# Designing a minibinder for an S1 RNA-binding domain-containing protein

A helix that mixes oily and charged side chains poses a double problem: a binder has to cover the nonpolar surface while leaving nearby polar groups with either a partner or access to water. The site on this S1 RNA-binding domain-containing protein from Bacillaceae included such a helix, with phenylalanine, methionine and isoleucine set among serines, acids and bases.

Target sequence: MPKIGDIIEAKVVKLLPSGAILSAGDSYDYFLPIKEAGTGYVKRMEDVVSEGETIKARITRSKKHKGKLSFQLSLALLDAEVYKKEVFDSQMKAFLKSSDEIQKQVRQNRERKQSGRKHRPMK

Starting minibinder, 89 residues: GTEEAEEIVEDLEKLKEKVEELEGDDLKLLKLHLIGFLNLFIKPVNEIIKLYKEKKISKKIFEKLAEFYKDKRKKVKKHIKKIIKEFSN

Modelled complex:
């Protein structure tokens, strides 16, 4: 069962002025709103996707419609942009922290050699 | 075009070269860590350049992504330049 946040592959079935209807080969309905088709202004859905095209998109919402579960999508590149930014920010934060720890270890090792073990490098 | 994003890659590659120039056996782990992150940074920037050239993302999306990485390059460059200054010679 698809979950909010999942990235799925889905085929564009029909373009509408308001968005696109997609199918993932399962029993669920998928809709990509035109506002979710790019990070900026999108004039027409056909400018960003084509009927019959398979795309990657992120599930952002779920709705019950006449007893059937349906999902709202955002384009994988747009949602991948957001996801990649979050992953990159996390990696950068981890890098900065790890970098500081390694620098401390180098400084400590150099201080230890200067203060107590100067004759060791001679061997 | 893609000049701004290509500049980010060029800056990061030059920074890698400066990190490689650090001398000291005790800096081996630090250098690997810095170079590893710089490669991790360069990869997505090259990917958005490729996607834009292949017309898989719009100019507007490309410019927004390039601006994000430009801001991140500023912070990373400052951090690594301080390390290079401290551990050079």
């Amino acid at each position: 069962m698809p979950k909010i946040g999942d990235i799925i592959e889905a085929k564009v079935v029909k373009l509408l002025p308001s968005g696109a209807i997609l199918s993932a080969g399962d029993s669920y309905d998928y809709f990509l709103p035109i506002k979710e088709a790019g990070t900026g202004y999108v004039k027409r859905m056909e400018d960003v996707v084509s009927e019959g095209e398979t795309i990657k998109a992120r599930i952002t919402r779920s709705k019950k419609h006449k007893g059937k579960l349906s999902f709202q999508l955002s384009l994988a590149l747009l949602d991948a942009e957001v996801y990649k930014k979050e992953v990159f920010d996390s990696q950068m934060k981890a890098f900065l922290k790890s970098s500081d720890e390694i620098q401390k270890q180098v400084r400590q090792n150099r201080e230890r050699k200067q203060s107590g073990r100067k004759h060791r490098p001679m061997k | 075009g893609t000049e701004e994003a290509e500049e980010i890659v060029e800056d990061l590659e030059k920074l890698k070269e400066k990190v490689e120039e650090l001398e000291g056996d005790d800096l081996k782990l630090l250098k690997l860590h810095l170079i590893g992150f710089l490669n991790l940074f360069i990869k997505p920037v090259n990917e958005i350049i490729k996607l834009y050239k292949e017309k898989k993302i719009s100019k507007k999306i490309f410019e927004k992504l390039a601006e994000f990485y430009k801001d991140k390059r500023k912070k990373v460059k400052k951090h690594i330049k301080k390390i290079i200054k401290e551990f050079s010679n």

At the start, the binder's second and third helices lay along the target from Lys85 to Arg110. A script chose substitutions, and each variant was built on and compared with the best design so far, called the reference. All structures and outcomes here were computed, and none was checked by experiment.

1. Changing histidine 79 to methionine and isoleucine 83 to glutamine, both in the binder's third helix, was predicted to destabilize the complex greatly. Met79 still lay against target Phe95 and Leu96 but lacked the histidine's hydrogen bond to Ser99. Gln83 formed hydrogen bonds with target Ser99 and Gln103, while binder Leu30 and Ile80 lost contact with target Gln103 and Phe95, respectively. The new polar bonds apparently did not repay the losses, though either substitution could have been responsible.

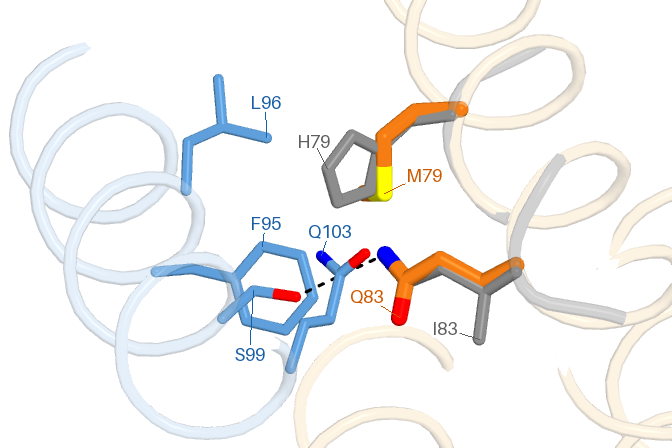
Histidine 79 to methionine and isoleucine 83 to glutamine, with old side chains in gray, new ones in orange, and target Phe95, Leu96, Ser99 and Gln103 in blue. Here and below, any dashes link polar atoms that lie close in one sampled model; the text follows the consensus of the predictions, so the two can differ.

2. Phenylalanine 68 to tyrosine, in the third helix, left predicted stability about the same. The ring stayed against target Lys85, Phe88 and Asp89, and tyrosine added hydrogen bonds to Asp89 and the Lys85 backbone. A hydroxyl gives up water to make such bonds, which may have offset their value. The starting design remained the reference.

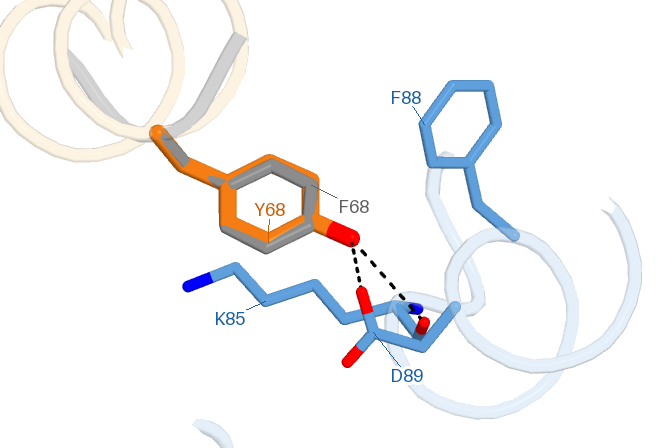
Phenylalanine 68 to tyrosine, beside target Lys85, Phe88 and Asp89.

3. With phenylalanine 37 changed to lysine and leucine 40 to glutamine, the variant was expected to be a much weaker binder. From the second helix, Phe37 had spanned target Phe88, Met92 and Phe95, whereas lysine reached only Phe95. Leu40 had rested on target Phe88 and Gln91, but glutamine found no lasting partner. Putting polar groups over this oily patch was the likely cost.

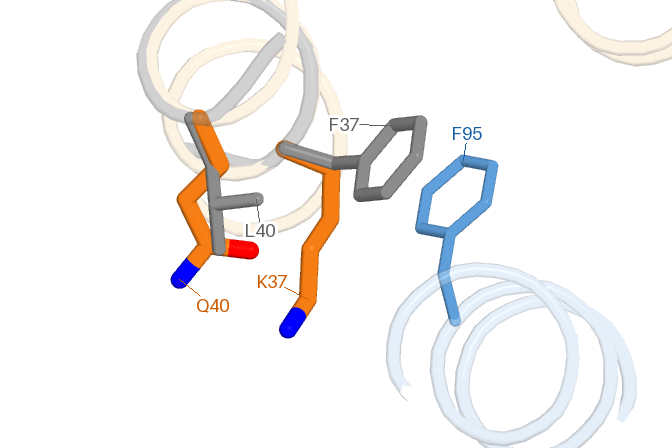
Phenylalanine 37 to lysine and leucine 40 to glutamine, with target Phe95.

4. Lysine 60 to tyrosine was predicted neither to stabilize nor to destabilize the complex appreciably. The binder shifted on the target, but neither side chain at this spot early in the third helix made a persistent contact. The substitution was not kept.

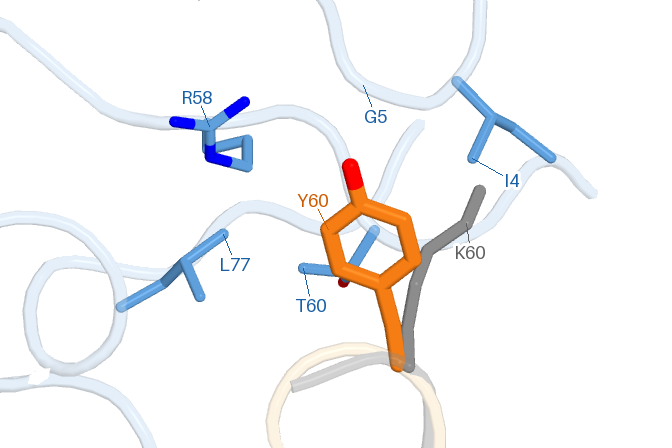
Lysine 60 to tyrosine, with target Ile4, Gly5, Arg58, Thr60 and Leu77.

5. Leucine 30 to tyrosine, with isoleucine 57 to valine, gave a variant expected to bind about as well as the reference. In the second helix, Tyr30 kept leucine's contacts with target Ile102 and Gln103 and added hydrogen bonding to Ser99. Binder Leu29, His33 and Ile80 each lost some packing, perhaps cancelling the gain. Loop position 57 had no steady partner before or after, and the reference stood.

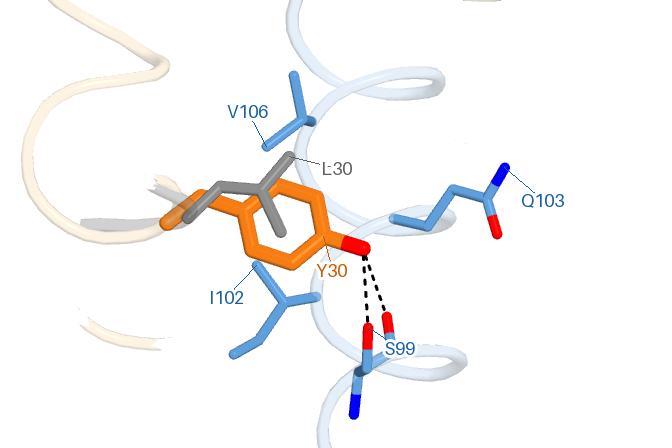
Leucine 30 to tyrosine, near target Ser99, Ile102, Gln103 and Val106.

6. Aspartate 26 to asparagine and phenylalanine 37 to leucine, both in the second helix, were predicted to destabilize the complex severely. Neutral Asn26 gave up the salt bridge to target Arg110. Leu37 held target Phe95 but no longer reached Phe88 or Met92, and the binder shifted. A nonpolar residue at 37 may also need an aromatic ring's breadth, although the lost charge could equally have mattered.

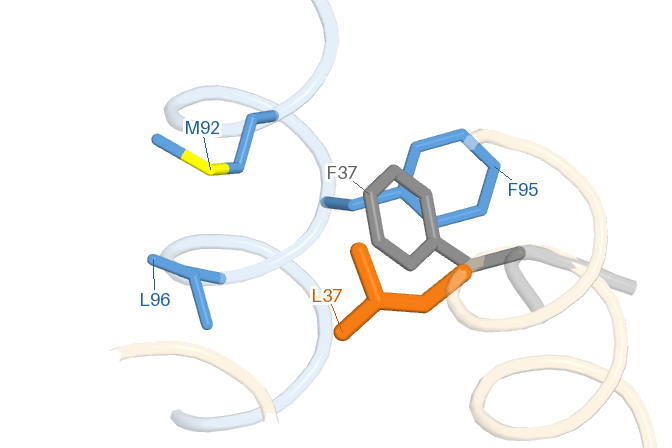
Phenylalanine 37 to leucine, with target Met92, Phe95 and Leu96.

7. With histidine 33 changed to asparagine and proline 44 to serine, the variant was expected to be a stronger binder. Asn33 kept histidine's packing against target Phe95 and Ile102 and exchanged its contacts with Ser98 and Ser99 for a hydrogen bond to Ser98. Ser44 only grazed target Phe88, but removing a proline may have relaxed the second helix. Farther along, binder Glu47 gained a salt bridge to target Lys84, and binder Ile61 and Lys64 met target Glu81. The two substitutions, whose effects were not separated, entered the new reference.

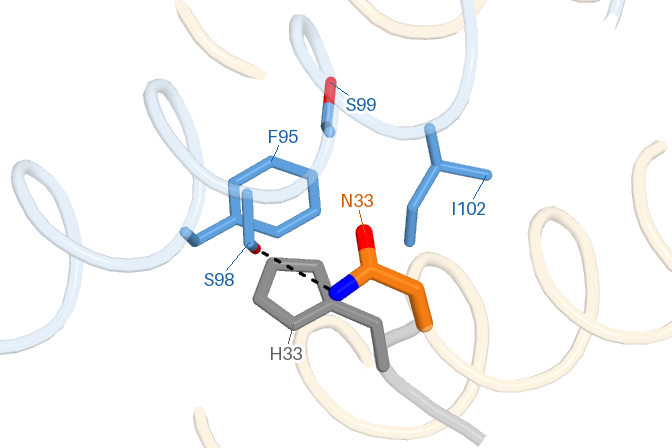
Histidine 33 to asparagine, among target Phe95, Ser98, Ser99 and Ile102.

8. Lysine 56 to leucine, together with lysine 72 to aspartate, was predicted to destabilize the complex. In the loop between the second and third helices, Leu56 reached the target's Lys56 and Leu77, where lysine had held nothing steadily. In the third helix, Asp72 paired with target Lys85, but replaced a salt bridge to target Asp89 with a close approach of like charges. That repulsion, along with lost packing around target Glu81, plausibly outweighed any gain at the loop.

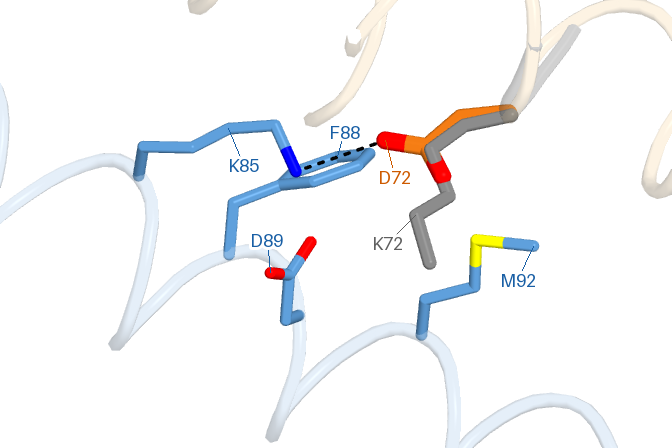
Lysine 72 to aspartate, with target Lys85, Phe88, Asp89 and Met92.

9. Phenylalanine 68 to tyrosine, now on the updated reference, again made little difference to predicted stability. Tyrosine retained the ring's packing and hydrogen-bonded to target Asp89 and the Lys85 backbone. Binder Ser44 settled against target Phe88 while binder Ile61 left target Glu81. The substitution was not carried forward from this variant.

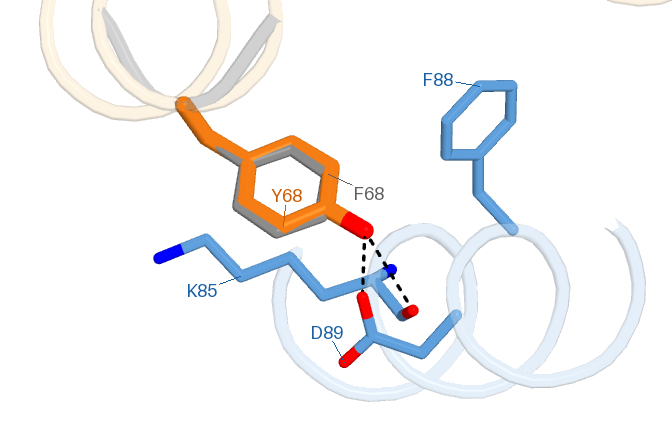
Phenylalanine 68 to tyrosine, shown with target Lys85, Phe88 and Asp89.

10. A variant changing asparagine 33 to leucine and leucine 40 to tyrosine was expected to be a comparable binder. Leu33 lost the hydrogen bond but fitted against target Phe95, Ser98, Ser99 and Ile102. Tyr40 covered target Phe88 and Gln91 as leucine had. Both positions seemed to allow alternatives that preserved packing, unless opposing effects cancelled, and the reference was unchanged.

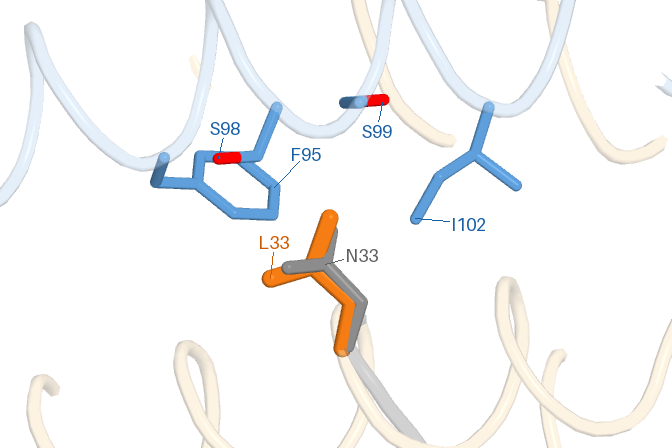
Asparagine 33 to leucine, with target Phe95, Ser98, Ser99 and Ile102.

11. Leucine 34 to lysine and lysine 56 to arginine left expected binding roughly level. In the second helix, Lys34 preserved leucine's contact with target Phe95 and hydrogen-bonded to Ser99 and Gln103, as suits a hydrocarbon stem with a polar tip. The cost of partly burying a charge may have absorbed the benefit. Arg56 merely brushed target Lys56, Leu77 and Leu78, and neither substitution was kept.

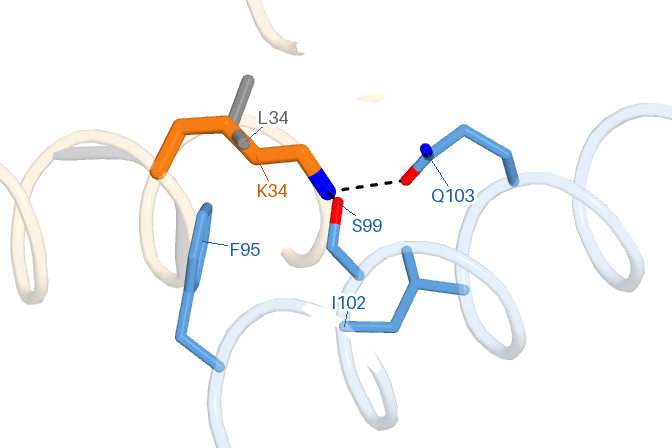
Leucine 34 to lysine, near target Phe95, Ser99, Ile102 and Gln103.

12. Changing leucine 65 to lysine and tyrosine 69 to valine, in the third helix, was expected to give a weaker binder. Leu65 had touched target Glu81 and Lys85, and Tyr69 had leaned on target Phe88. Both replacements engaged target Tyr83 instead, lysine by a hydrogen bond to its backbone and valine by packing. Binder Glu47 also lost its salt bridge to target Lys84, so the new arrangement seemed a poor trade.

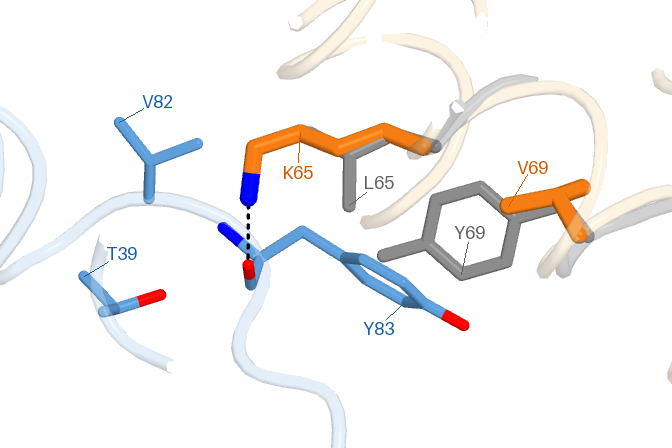
Leucine 65 to lysine and tyrosine 69 to valine, with target Thr39, Val82 and Tyr83.

13. Lysine 56 to tyrosine was predicted to stabilize the complex. Where lysine had lacked a steady partner, the ring lay against target Lys56 and Leu77, whose hydrocarbon portions suit a broad, uncharged side chain. Its neighbours engaged too: binder Lys55 paired backbone to backbone with target Lys56, binder Ser58 hydrogen-bonded to the backbone of target Val48, and binder Leu51 met target Leu77. The loop appeared to have become an additional anchor, and this variant became the reference.

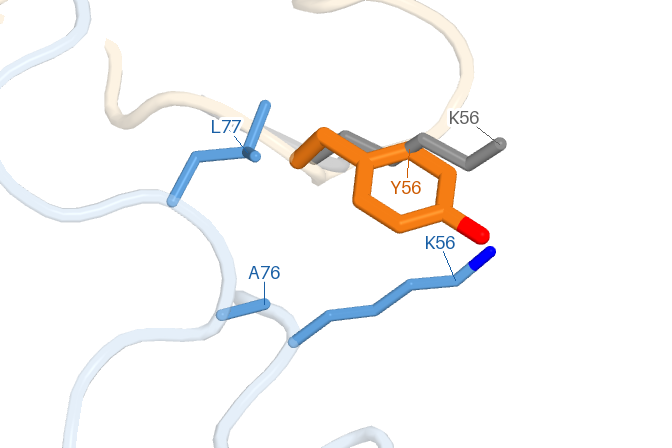
Binder lysine 56 to tyrosine, beside target Lys56, Ala76 and Leu77.

14. Glutamate 47 to isoleucine, with lysine 55 to glutamine, was predicted to destabilize the complex sharply. In the second helix, Ile47 touched target Val82 but could not keep the salt bridge to Lys84. In the loop, Gln55 retained the backbone bond to target Lys56 and lost lysine's packing against target Ile55. Some contacts with target Leu77 and Glu81 also disappeared, suggesting that the pair had unsettled this end of the interface.

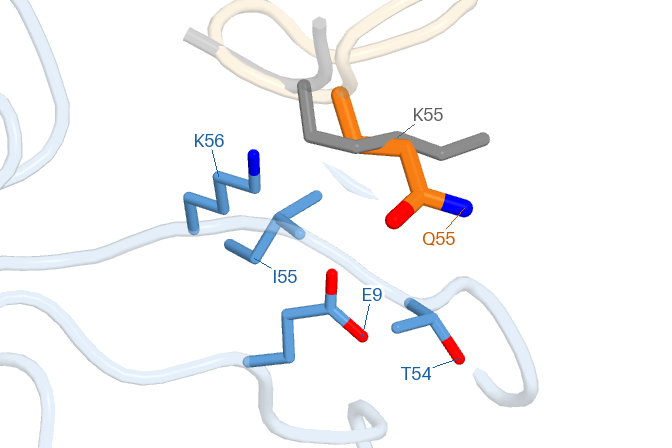
Lysine 55 to glutamine, with target Glu9, Thr54, Ile55 and Lys56.

15. Leucine 65 to histidine produced a variant expected to be a weaker binder. Histidine touched the same target residues, Glu81 and Lys85, but neighbouring binder Lys64 lost both its contact with Glu81 and its hydrogen bond to the backbone of target Asp47. A flat, more polar ring may have fitted this space less well than leucine.

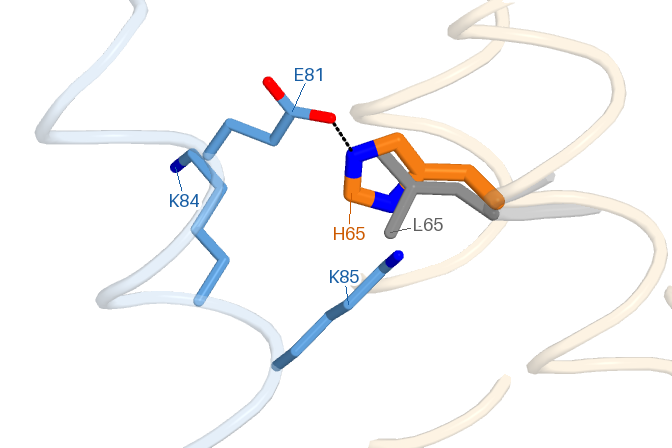
Leucine 65 to histidine, near target Glu81, Lys84 and Lys85.

16. Leucine 27 to asparagine and phenylalanine 68 to tyrosine were together predicted to stabilize the complex. Early in the second helix, Asn27 traded packing against target Val106 for a hydrogen bond to Arg110. Tyr68 kept the ring's contacts and hydrogen-bonded to the backbones of target Lys85 and Asp89 and to the Asp89 side chain, while binder Tyr56 reached target Ala76. Tyr68 alone had twice been neutral, which hinted at a role for Asn27, but neither was tried alone on this reference. Both were carried forward.

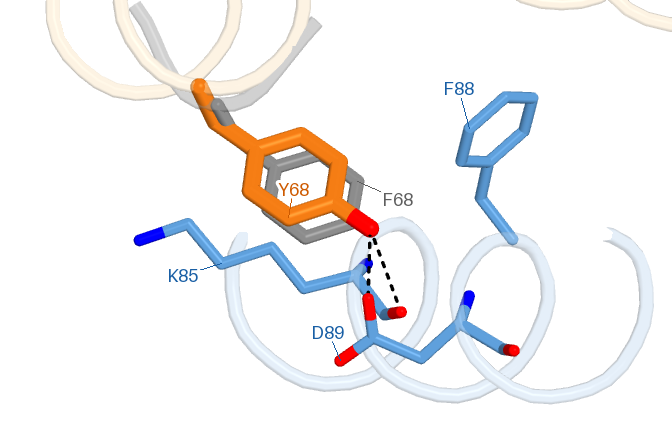
Phenylalanine 68 to tyrosine, alongside target Lys85, Phe88 and Asp89.

17. With lysine 59 changed to glutamate and aspartate 71 to glutamate, both in the third helix, the variant was expected to be a weaker binder. Position 59 kept its backbone hydrogen bond to target Glu53, and position 71 had no lasting contact in either form. The contacts did not explain the result, though added negative charge near Glu53 might have contributed.

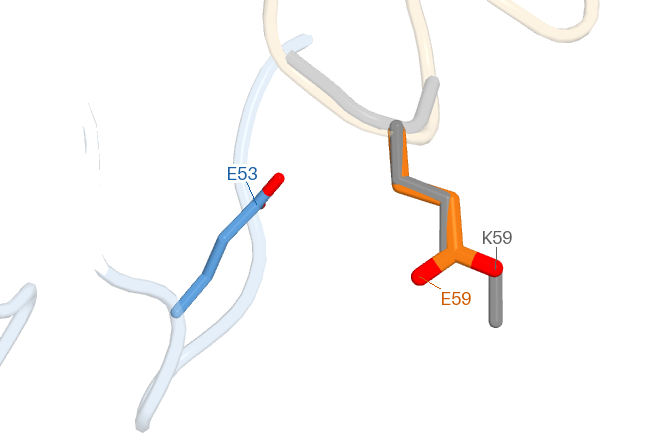
Lysine 59 to glutamate, with target Glu53.

18. Glutamate 86 to aspartate, near the end of the third helix, was predicted to destabilize the complex greatly. The salt bridge to target Arg107 survived, so the contacts gave no clear reason for so large an effect. Aspartate is shorter and less favorable in helices, and may have strained either the pairing or the helix.

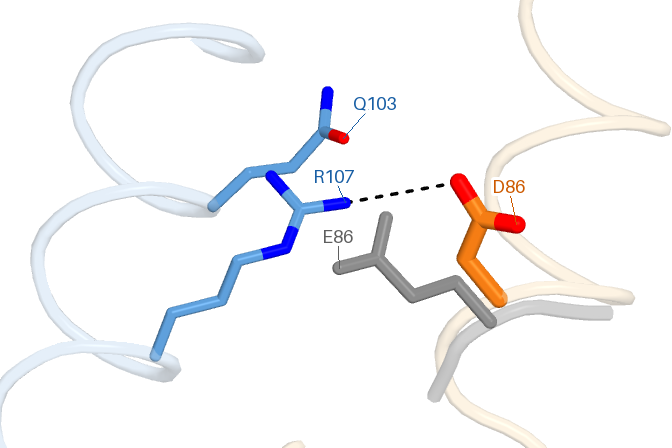
Glutamate 86 to aspartate, beside target Gln103 and Arg107.

19. Leucine 40 to valine and leucine 65 to isoleucine were expected to make a weaker binder. Val40 lost target Phe88 and only skimmed Gln91, while Ile65 kept target Glu81 but lost Lys84 and Lys85. Both replacements branch close to the backbone, and probably could not match leucine's reach and shape.

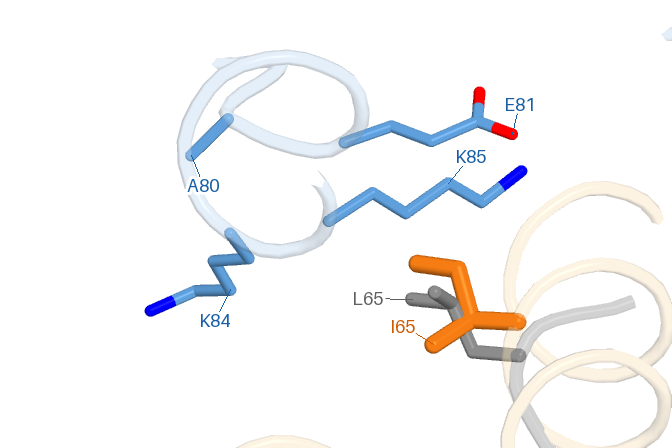
Leucine 65 to isoleucine, with target Ala80, Glu81, Lys84 and Lys85.

The best design overall was variant 16, expected to be a much stronger binder than the start, with a confidently predicted interface. It carried leucine 27 to asparagine, histidine 33 to asparagine, proline 44 to serine, lysine 56 to tyrosine and phenylalanine 68 to tyrosine.

Final sequence: GTEEAEEIVEDLEKLKEKVEELEGDDNKLLKLNLIGFLNLFIKSVNEIIKLYKEKYISKKIFEKLAEYYKDKRKKVKKHIKKIIKEFSN

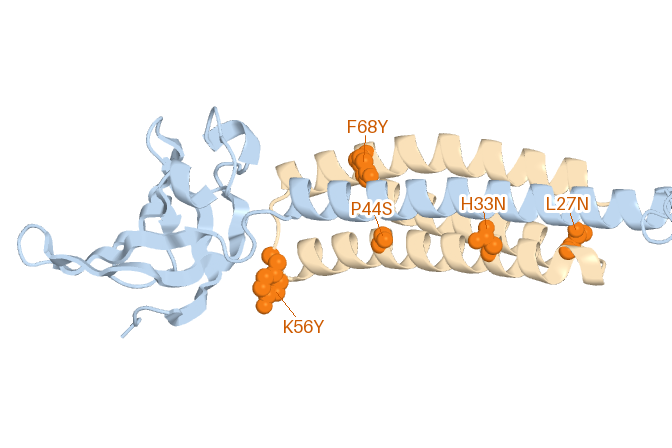
The final complex, with the target in pale blue, the binder in pale orange and side chains that differ from the start as orange spheres.

For this target, the predictions favored broad nonpolar cover over Phe88, Met92 and Phe95. Binder Phe37 spanned that patch, flanked by Leu40, Phe41, Tyr69 and either phenylalanine or tyrosine at 68. Tyrosine also appeared acceptable at 40. Where the target helix turned polar, the favored design offered hydrogen bonds, from binder Asn33 to target Ser98 and from binder His79 to target Ser99.

Around that core, the predictions favored matched charges: binder Asp26, Glu47, Lys72 and Glu86 opposite target Arg110, Lys84, Asp89 and Arg107, respectively, with binder Asn27 also bonding to Arg110. Single substitutions gave the clearest evidence, supporting tyrosine at 56 to seat the loop against target Lys56 and Leu77, leucine over histidine at 65, and glutamate over aspartate at 86.

The models argued against small or polar residues over the aromatic patch, an acid facing target Asp89, and the loss of salt bridges, although these warnings came from paired substitutions. Extra hydrogen bonds alone did not reliably improve predicted binding, and were best sought while keeping the existing packing and charge pairs intact.